Nanobody variants against FabG

The target is the 3-oxoacyl-[acyl-carrier-protein] reductase FabG from Pseudomonadota.

Target sequence: MSGAQDFVGRVALITGGNGVIGSAVAAALRAEGATVVTADGAAAGSWQEADAASLAVQAVRLDVTDRQAIDGLVQRIAQRLAPVDLLVNVAGVVSFGDAETLAEAEWDRVIDINLKGSFLACQAVIPGMKRLKFGRILNIGSVVGKNAGNARPWIDVAEQQRAGNVAYGVSKAGVHVMTGFLAKELAAHGITVNAIAPGPIATPMTTDFPAQLRSLIPVGRMGTARDIVRAALFLGARDAGFITGEVLDVNGGMFCD

Starting nanobody, numbered sequentially along the chain: EVQLVESGGGVVQPGGSLRLSCAASGFTFGDYIMSWVRQAPGKGPEWVSWINPGSTQTFYADSVKGRFTISRDNSKNTLYLQMNSLRPEDTALYYCARDQNIEMLTWIDYSSQGTLVTVSS

Co-folded model of the target and the binder:
């Protein structure tokens, strides 16, 4: 119903575009007529830009913690295609281990990638979006940024030591808070800034999901990349301009706020 | 298909050393916490050690701390366990395992075979 025209002529940048969520969002936006540039730190090899089509089809290698690389990519997109009018920040890493033993270097790595990296990408696209008087920024958060981690009591100490997520949770909570600040600041320029807070999302590598854990998700299943895609297309649509500063829960009912 | 194949077990005298290897395939090895779990004859599984994707965090059961060292080589999709100062109590079938931790839901995948370590005089 909201139509195929919402994304025709749109230019999107997706960080973390080689991942399950990022690649699915990219494919869906392209199917809706958008030009999509995907960027990922894990991209195999480097791209060599031969023309705009290469930039819009192949994943660009990008370290989201490198301001100059992000700024350069955004400028190349604007020059070869058009200014980025949709940013989807998917890039991120997970963190494990209890708080007592978590290495400082691991804390720094997670904060730099998940939180600073998201912010740097936002900074890079804002000037172009202001010139367009239009923009959509979508940040991927997490249910862990809201509920502080494990949905059930720890079974034993070994599980707790493997499953702690304090650095990850803090980084995603920071993304949620940052979303609100940017939303208020940028609203007068026709730019919306929202987040999606996913619950557990299955990947092709997800093996048998234990029945006991399935009961922790009220809708009775893990989410899929398609569940995230639906939310992303909704929030990224041209006619979604009254929705800003939202942290949308897509978690099957695991956490309600 | 996820496959985990252990090797390096054998018979060793008390105080000896062994190095176990686990070759992984069918998934992006560098994205996962990897673990060693052991099962002694007539007993349930015992958690031995784990290592995070970046090798910046490791954890050991108290029974092996200071004697065992877990490591990984993500370029070779291989997990290792260096076992020193072996004791008869370390006799067990050793499995490598992939931890799945997806937004607060945790479970593990084991290999089906394991590698046997026997510490006897």
């Amino acid at each position: 119903m909201s139509g195929a025209q919402d994304f025709v002529g749109r230019v999107a940048l997706i960080t973390g575009g080689n991942g399950v969520i990022g690649s699915a969002v990219a494919a869906a936006l392209r199917a809706e007529g958008a030009t999509v540039v995907t960027a990922d730190g894990a991209a195999a090899g480097s791209w060599q830009e031969a023309d705009a089509a290469s930039l819009a089809v192949q994943a660009v290698r990008l370290d989201v913690t490198d301001r100059q690389a992000i700024d350069g990519l955004v400028q190349r997109i604007a020059q070869r295609l058009a200014p980025v009018d949709l940013l989807v920040n998917v890039a991120g890493v997970v963190s494990f281990g209890d708080a007592e033993t978590l290495a400082e270097a691991e804390w720094d790595r997670v904060i730099d990638i998940n939180l600073k990296g998201s912010f740097l990408a936002c900074q890079a696209v804002i000037p172009g979006m202001k010139r367009l008087k239009f923009g959509r920024i979508l940040n991927i958060g997490s249910v862990v940024g809201k509920n502080a981690g494990n949905a059930r009591p720890w079974i034993d100490v070994a599980e707790q030591q493997r499953a702690g997520n304090v650095a990850y949770g803090v980084s995603k909570a920071g993304v949620h808070v940052m979303t609100g600040f940017l939303a208020k600041e940028l609203a007068a320029h026709g730019i919306t800034v929202n987040a999606i807070a996913p619950g557990p999302i299955a990947t092709p590598m997800t093996t048998d999901f234990p029945a006991q854990l399935r009961s922790l998700i009220p809708v009775g299943r893990m989410g899929t990349a398609r569940d995230i895609v639906r939310a992303a297309l909704f929030l990224g649509a041209r006619d979604a301009g009254f929705i800003t500063g939202e942290v949308l829960d897509v978690n099957g009912g695991m956490f309600c706020d | 298909e996820v496959q985990l194949v252990e090797s390096g077990g054998g018979v060793v005298q008390p105080g000896g050393s062994l190095r176990l290897s686990c070759a992984a395939s069918g998934f992006t090895f560098g994205d996962y916490i990897m673990s060693w779990v052991r099962q002694a004859p007539g007993k349930g599984p015992e958690w031995v050690s784990w290592i995070n994707p970046g090798s910046t965090q490791t954890f050991y059961a108290d029974s092996v701390k200071g004697r065992f060292t877990i490591s990984r080589d993500n370029s070779k999709n291989t997990l290792y366990l260096q076992m020193n100062s072996l004791r008869p109590e370390d006799t067990a079938l050793y499995y490598c395992a992939r931890d799945q931790n997806i937004e607060m839901l945790t479970w593990i995948d084991y290999s089906s075979q394991g590698t046997l370590v026997t510490v006897s005089s």

All structures and binding outcomes here are computed predictions, not measurements.

1. Glu103→Ser, in the nanobody's CDR3, is predicted to bind worse than the starting design, which serves as the baseline. A long acidic side chain becomes a short, neutral one. Neither version is placed reliably on FabG, so there are no contacts to explain the loss.

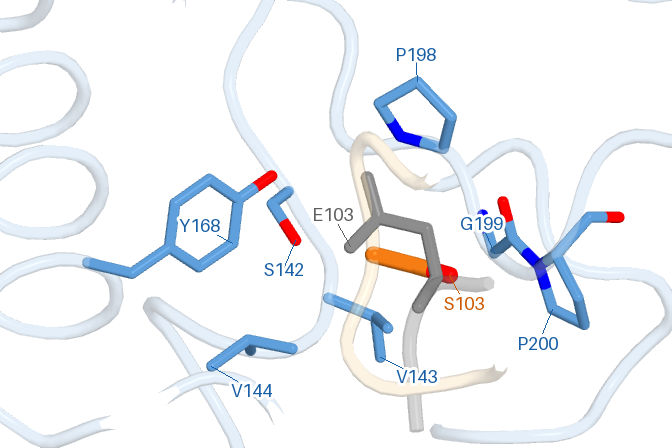
Glu103→Ser, with the old side chain in gray, the new one in orange, and target residues including Ser142, Val144 and Tyr168 in blue. The close-ups each come from a single predicted structure, whose polar contacts are dashed; a bond that most other predictions lack is treated as absent in the text.

2. Trp50→Lys, at the start of the binder's CDR2, is predicted to be damaging. The edit trades a broad aromatic surface for a flexible, positively charged chain. With the docking uncertain before and after, it is unclear whether the missing ring or the added charge matters more.

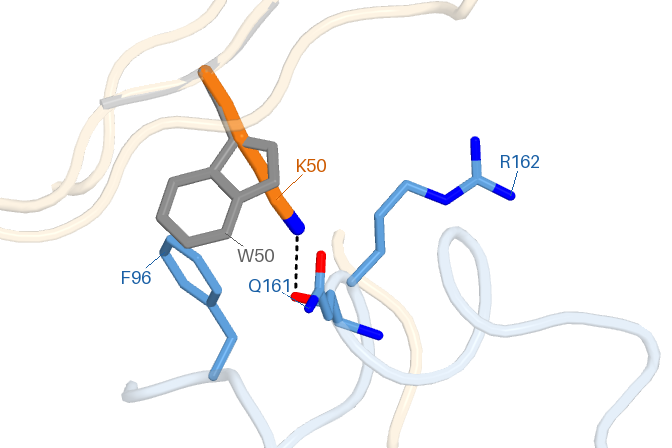
Trp50→Lys near target Phe96, Gln161 and Arg162, with the old binder superimposed on the new pose.

3. With Gln100→Gly in CDR3, the nanobody is predicted to bind worse. Glycine removes an amide side chain and gives the backbone more freedom. Either could be costly, but the modelled complex is too uncertain to tell.

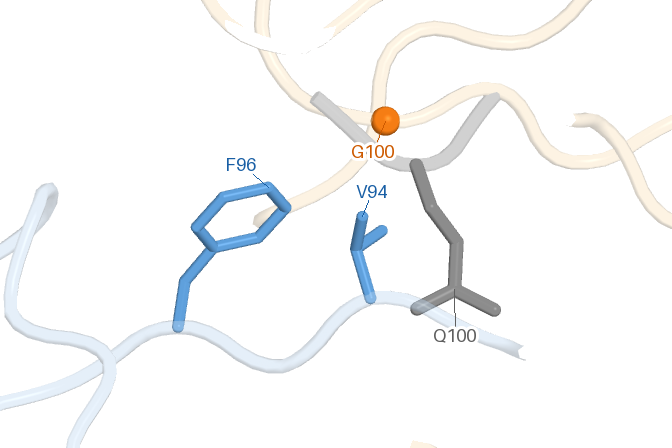
Gln100→Gly beside target Val94 and Phe96, with the old binder overlaid on the new pose.

4. Glu103→Asp is predicted to be damaging. Aspartate keeps the negative charge but is one methylene shorter, which suggests that charge alone is not enough at this binder position. There is no dependable binding geometry against which to check that idea.

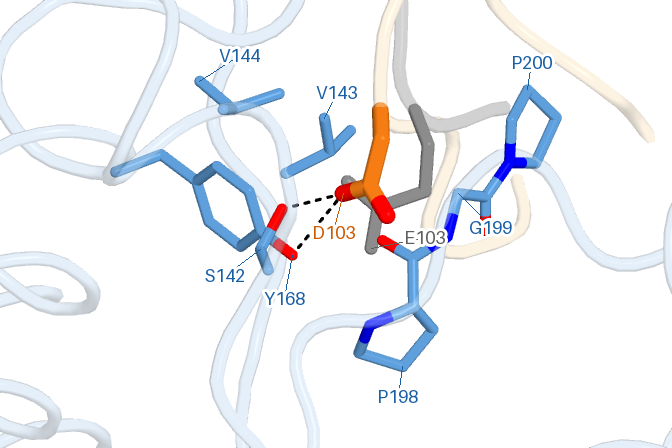
Glu103→Asp, shown with target Ser142, Val144, Tyr168 and Pro200.

5. The Glu103→Leu variant is predicted to bind worse, again without a trustworthy placement. Leucine offers similar bulk with no polar group. Since serine, aspartate and leucine all fall short, the position may need both the reach and the polar tip of glutamate.

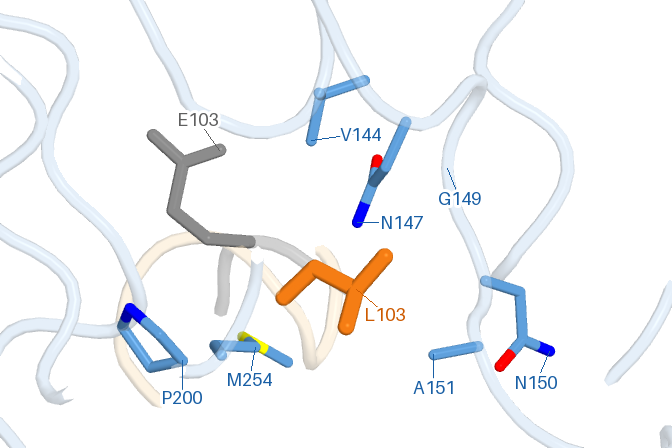
Glu103→Leu, with target Val144, Asn147, Pro200 and Met254 among the residues drawn.

6. Gln100→Gly + Met104→Gly is predicted to be tolerated, coming out about level with the baseline, and is not adopted. Because Gln100→Gly alone is unfavorable, removing the binder's methionine seems to offset that cost. The docking remains unresolved and does not show how.

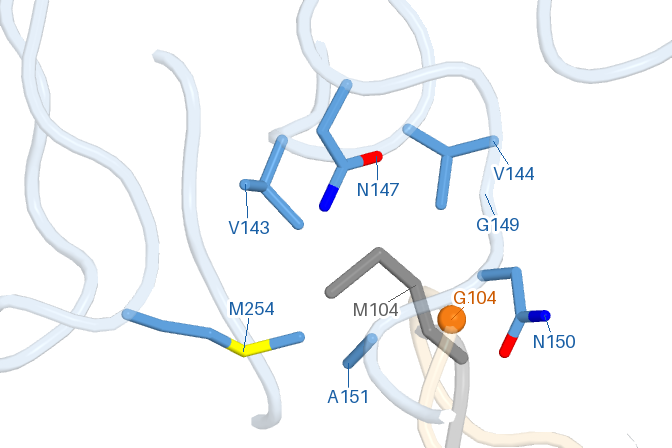
The Met104→Gly edit, shown with target Val143, Val144, Gly149 and Met254.

7. Thr106→Pro, further along the binder's CDR3, is predicted to be damaging. Proline restricts the backbone and removes both its NH and the threonine hydroxyl. The loop may not accommodate that, though no reliable contacts support the guess. The starting design is still the baseline.

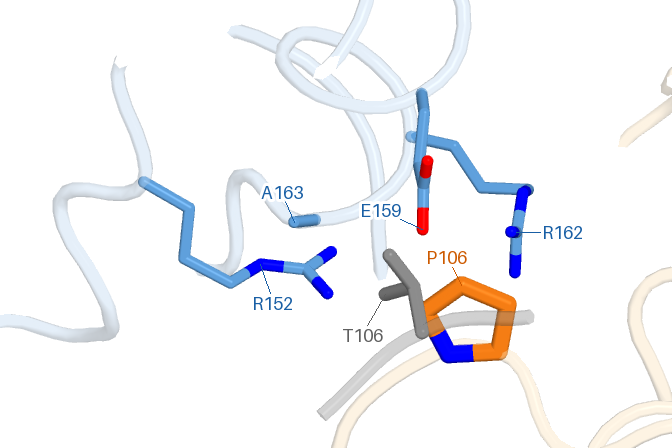
Thr106→Pro with target Arg152, Glu159, Arg162 and Ala163.

8. Ile108→Thr, near the end of CDR3, is predicted to be advantageous and becomes the baseline. The nanobody now has a defined placement on FabG, yet its Thr108 makes no consistent contact with the target. Threonine keeps the branched shape of isoleucine while being smaller and more polar, so an indirect effect on the loop's conformation is plausible. The contacts themselves do not explain the gain.

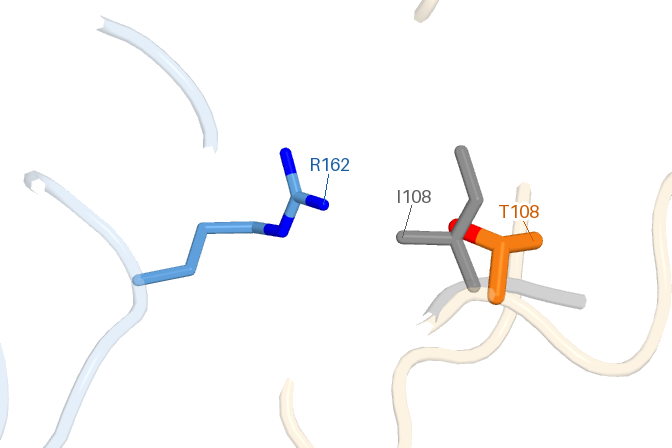
Ile108→Thr, shown with target Arg162.

9. Adding Asn52→Ile in CDR2 gives a variant that is predicted to bind better. Both side chains rest against target Phe96, but a branched hydrocarbon is probably a better partner for that ring than a polar amide. Nearby, binder Pro53 gains contact with Phe96, while binder Trp50 leaves it and meets target Ala158. Binder Ile33 reaches target Arg162, and binder Gln57 stops packing against target Phe96 and Glu106. The edit joins Ile108→Thr in the baseline.

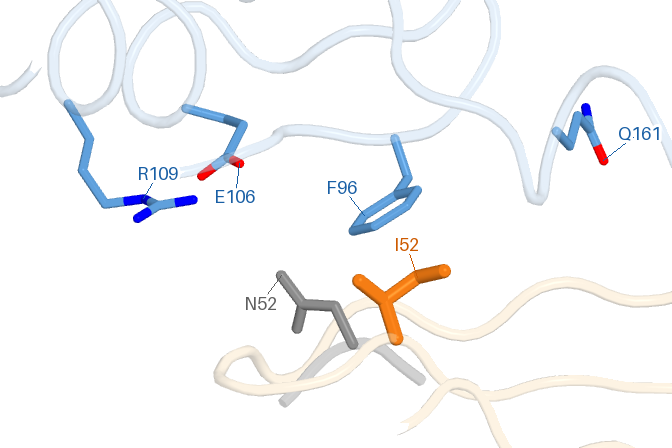
Asn52→Ile with target Phe96, Glu106, Arg109 and Gln161.

10. Ile102→Leu + Glu103→Leu is predicted to be severely damaging. In the baseline, binder Ile102 lies against target Pro200 and Met222. Binder Glu103 hydrogen-bonds to target Ser142 and Tyr168 and packs against Val144, Gly199 and Pro200. With the two leucines, the nanobody no longer docks convincingly. Leucine cannot make those hydrogen bonds, which is a likely cause, but the altered branching at position 102 may also contribute.

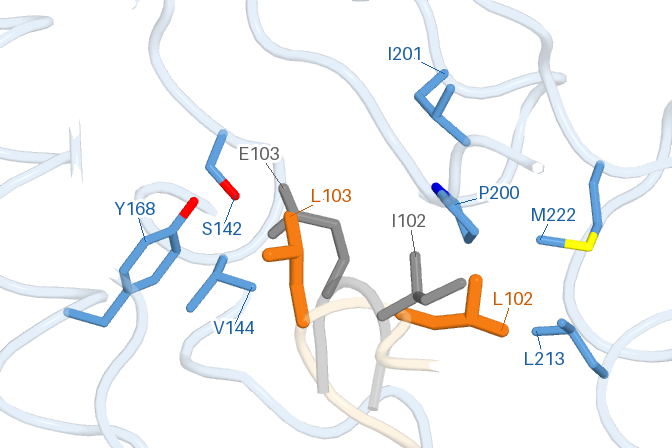
Ile102→Leu + Glu103→Leu among target Ser142, Tyr168, Pro200 and Met222.

11. With Glu103→Ile, the design is predicted to bind worse. Isoleucine packs against target Val144 and Tyr168, and its backbone hydrogen-bonds to that of target Gly164, but the bonds to Ser142 and Tyr168 are gone. Binder Met104 also moves from target Ala163 and Gly164 to Met254. The new contacts apparently cannot replace a carboxylate that reaches the two target hydroxyls, a reading that also fits the serine, aspartate and leucine results. Glu103 stays.

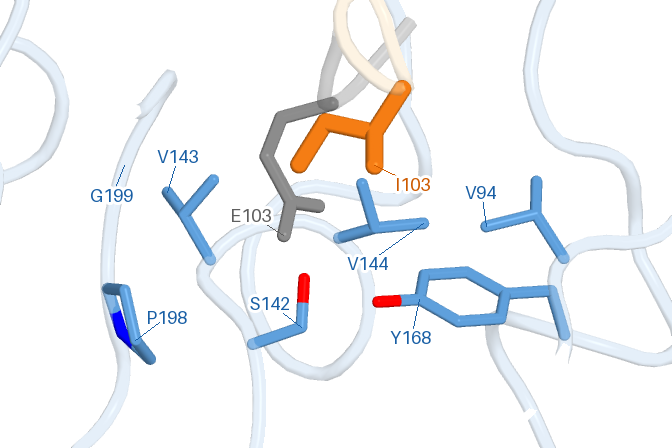
Glu103→Ile beside target Ser142, Val144, Tyr168 and Gly199.

12. Tyr32→Arg + Ser35→Asn, in and beside CDR1, is predicted to be tolerated, with no clear change in binding. Binder residue 32 only grazes target Met205 as either tyrosine or arginine. Binder Ser35 has a marginal contact with target Arg162, and asparagine there finds no regular partner. Elsewhere, binder Trp50 and Gln57 regain their packing on target Phe96, while Trp50 loses target Ala158 and Gln161 and binder Ile33 loses Arg162. Peripheral edits and offsetting shifts would fit the even outcome. Neither edit is kept.

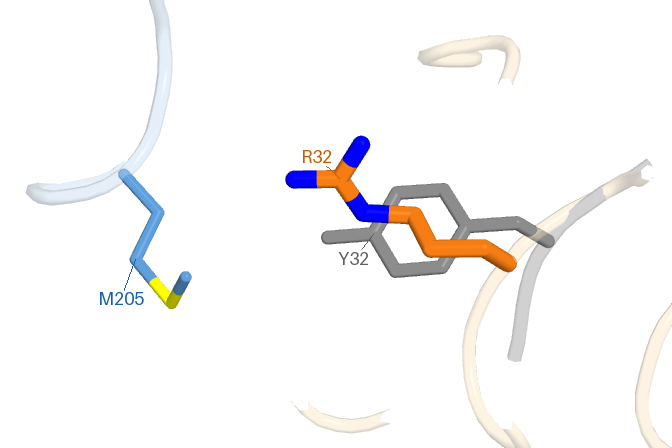
The Tyr32→Arg edit next to target Met205.

13. Asn101→Tyr + Met104→Gly, both in CDR3, is predicted to be advantageous. Binder Asn101 packs against target Phe96 and Ala163 and hydrogen-bonds to the Arg162 backbone. Tyrosine instead lies against target Val94 and Phe96 and hydrogen-bonds to Asn165, a setting that suits a ring with a polar tip. Binder Met104 touches target Val144, Gly149, Trp154, Ala163 and Gly164, whereas glycine only brushes Val144 and Asn165. Among the wider shifts, binder Tyr32 settles against target Met205 and binder Trp50 returns to Phe96. Glycine may give the loop room to seat the tyrosine, but neither edit is tested alone, so the credit belongs to the pair. Both enter the baseline.

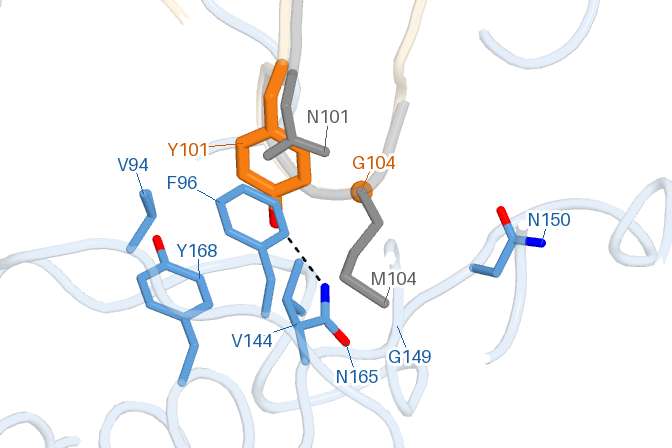
Asn101→Tyr + Met104→Gly with target Val94, Phe96, Val144 and Asn165.

14. The Ile33→Met + Trp50→Tyr variant is predicted to bind worse. Binder Met33 keeps the isoleucine's contact with target Phe96 and adds Arg162. Binder Trp50 spans those same two target residues, whereas tyrosine leaves Phe96 to pack against target Gln161 and Arg162 and hydrogen-bond to their backbones. Binder Trp47 also loses Arg162, and binder Gln57 loses its hydrogen bond to the Phe96 backbone and its contact with target Glu106. The new polar contacts seem not to repay these losses, although the cost cannot be assigned to either edit. The baseline is unchanged.

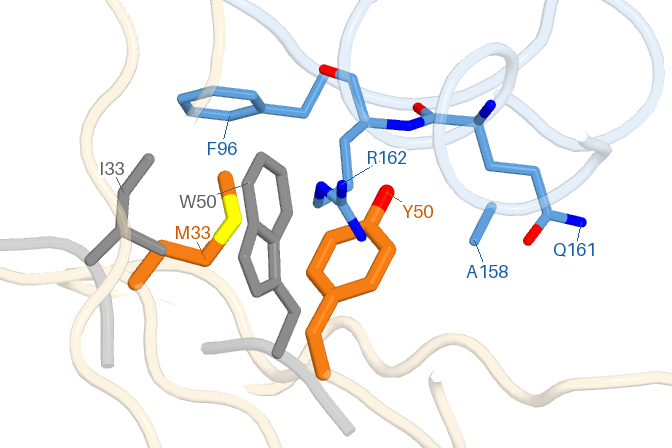
Ile33→Met + Trp50→Tyr near target Phe96, Ala158, Gln161 and Arg162.

15. Gln57→Phe in CDR2 is predicted to bind better and is carried forward. Glutamine hydrogen-bonds to the backbone of target Phe96 and packs against Phe96 and Glu106. Phenylalanine gives up that bond and lies against target Phe96, Gly97 and Arg162. The neighboring binder Phe59 moves off Phe96 and Gly97 and gains target Ala158, while binder Tyr101 picks up target Ala163. An aromatic ring can pack well with another ring, an exposed glycine and an arginine side chain, and that fit probably outweighs the lost hydrogen bond.

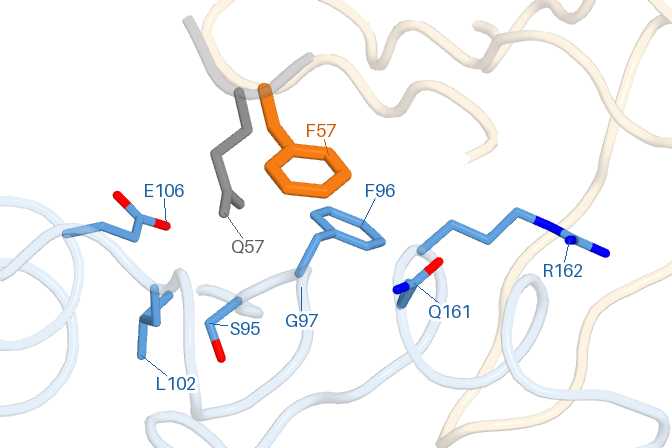
Gln57→Phe with target Phe96, Gly97, Glu106 and Arg162.

16. With Tyr101→Lys, the nanobody is predicted to bind much worse. Lysine keeps the contact with target Ala163 and hydrogen-bonds to the backbones of Ser95, Arg162 and Gly164, but it loses the tyrosine's packing on Phe96 and its bond to Asn165. The whole binder shifts: its Asp31 and Tyr32 leave target Met205, and its Trp50 leaves Phe96 as its Pro53 moves in. This suggests that the tyrosine helps set the nanobody's orientation in a way a flexible, charged chain does not. Tyr101 stays.

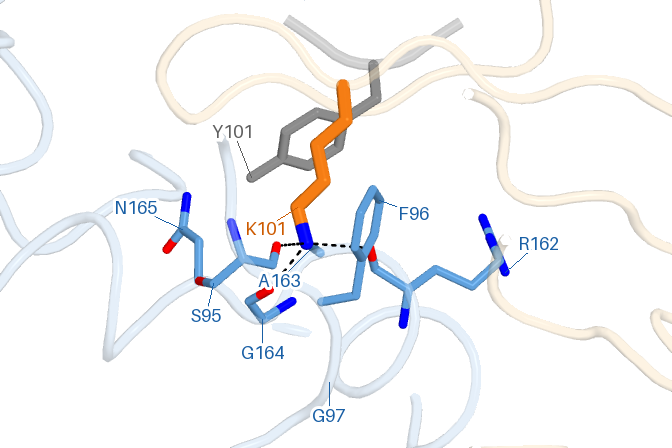
Tyr101→Lys among target Ser95, Phe96, Arg162, Gly164 and Asn165.

The best design overall is variant 15, which carries Asn52→Ile + Gln57→Phe + Asn101→Tyr + Met104→Gly + Ile108→Thr. It is predicted to bind far better than the starting nanobody, with moderate confidence in the modelled interface.

Final sequence: EVQLVESGGGVVQPGGSLRLSCAASGFTFGDYIMSWVRQAPGKGPEWVSWIIPGSTFTFYADSVKGRFTISRDNSKNTLYLQMNSLRPEDTALYYCARDQYIEGLTWTDYSSQGTLVTVSS

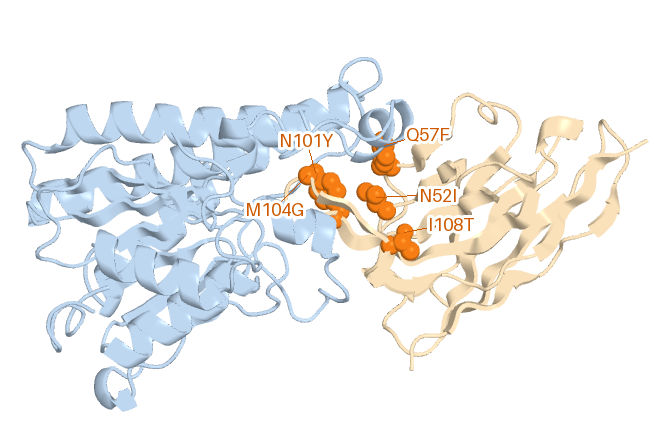
The final complex, with FabG in pale blue, the nanobody in pale orange and the side chains that differ from the start as orange spheres.

For this target, the predictions favor a binder that surrounds FabG's Phe96 and nearby Arg162 with aromatic and hydrophobic side chains. Binder Ile33, Trp50, Ile52, Phe57 and Tyr101 gather around Phe96, while binder Trp47, Trp50, Phe57 and Phe59 lie against Arg162. The single edits support a branched hydrophobic residue at position 52, an aromatic ring at 57, and tyrosine over lysine at 101, where it also hydrogen-bonds to target Asn165.

In CDR3, the predictions favor glutamate at 103, long and polar enough to engage target Ser142 and Tyr168. They also favor glycine at 104 when paired with Tyr101, and threonine at 108, which seems to act indirectly. Binder Ile102, Leu105 and Trp107 together cover a hydrophobic surface that includes target Pro200, Phe209, Leu213 and Met222. Binder Arg98, Gln100, Trp107 and Asp109 hydrogen-bond to the target loop from Met205 to Asp208. Most of these last contacts are seen in the model but not tested individually.

The changes to avoid, going by the predictions, are shortening Glu103 or making it hydrophobic, putting lysine in place of the rings at 50 or 101, and introducing proline at 106 or a lone glycine at 100. Extra hydrogen bonds to the target backbone appear to be a poor trade when they come at the expense of packing around Phe96 and Arg162.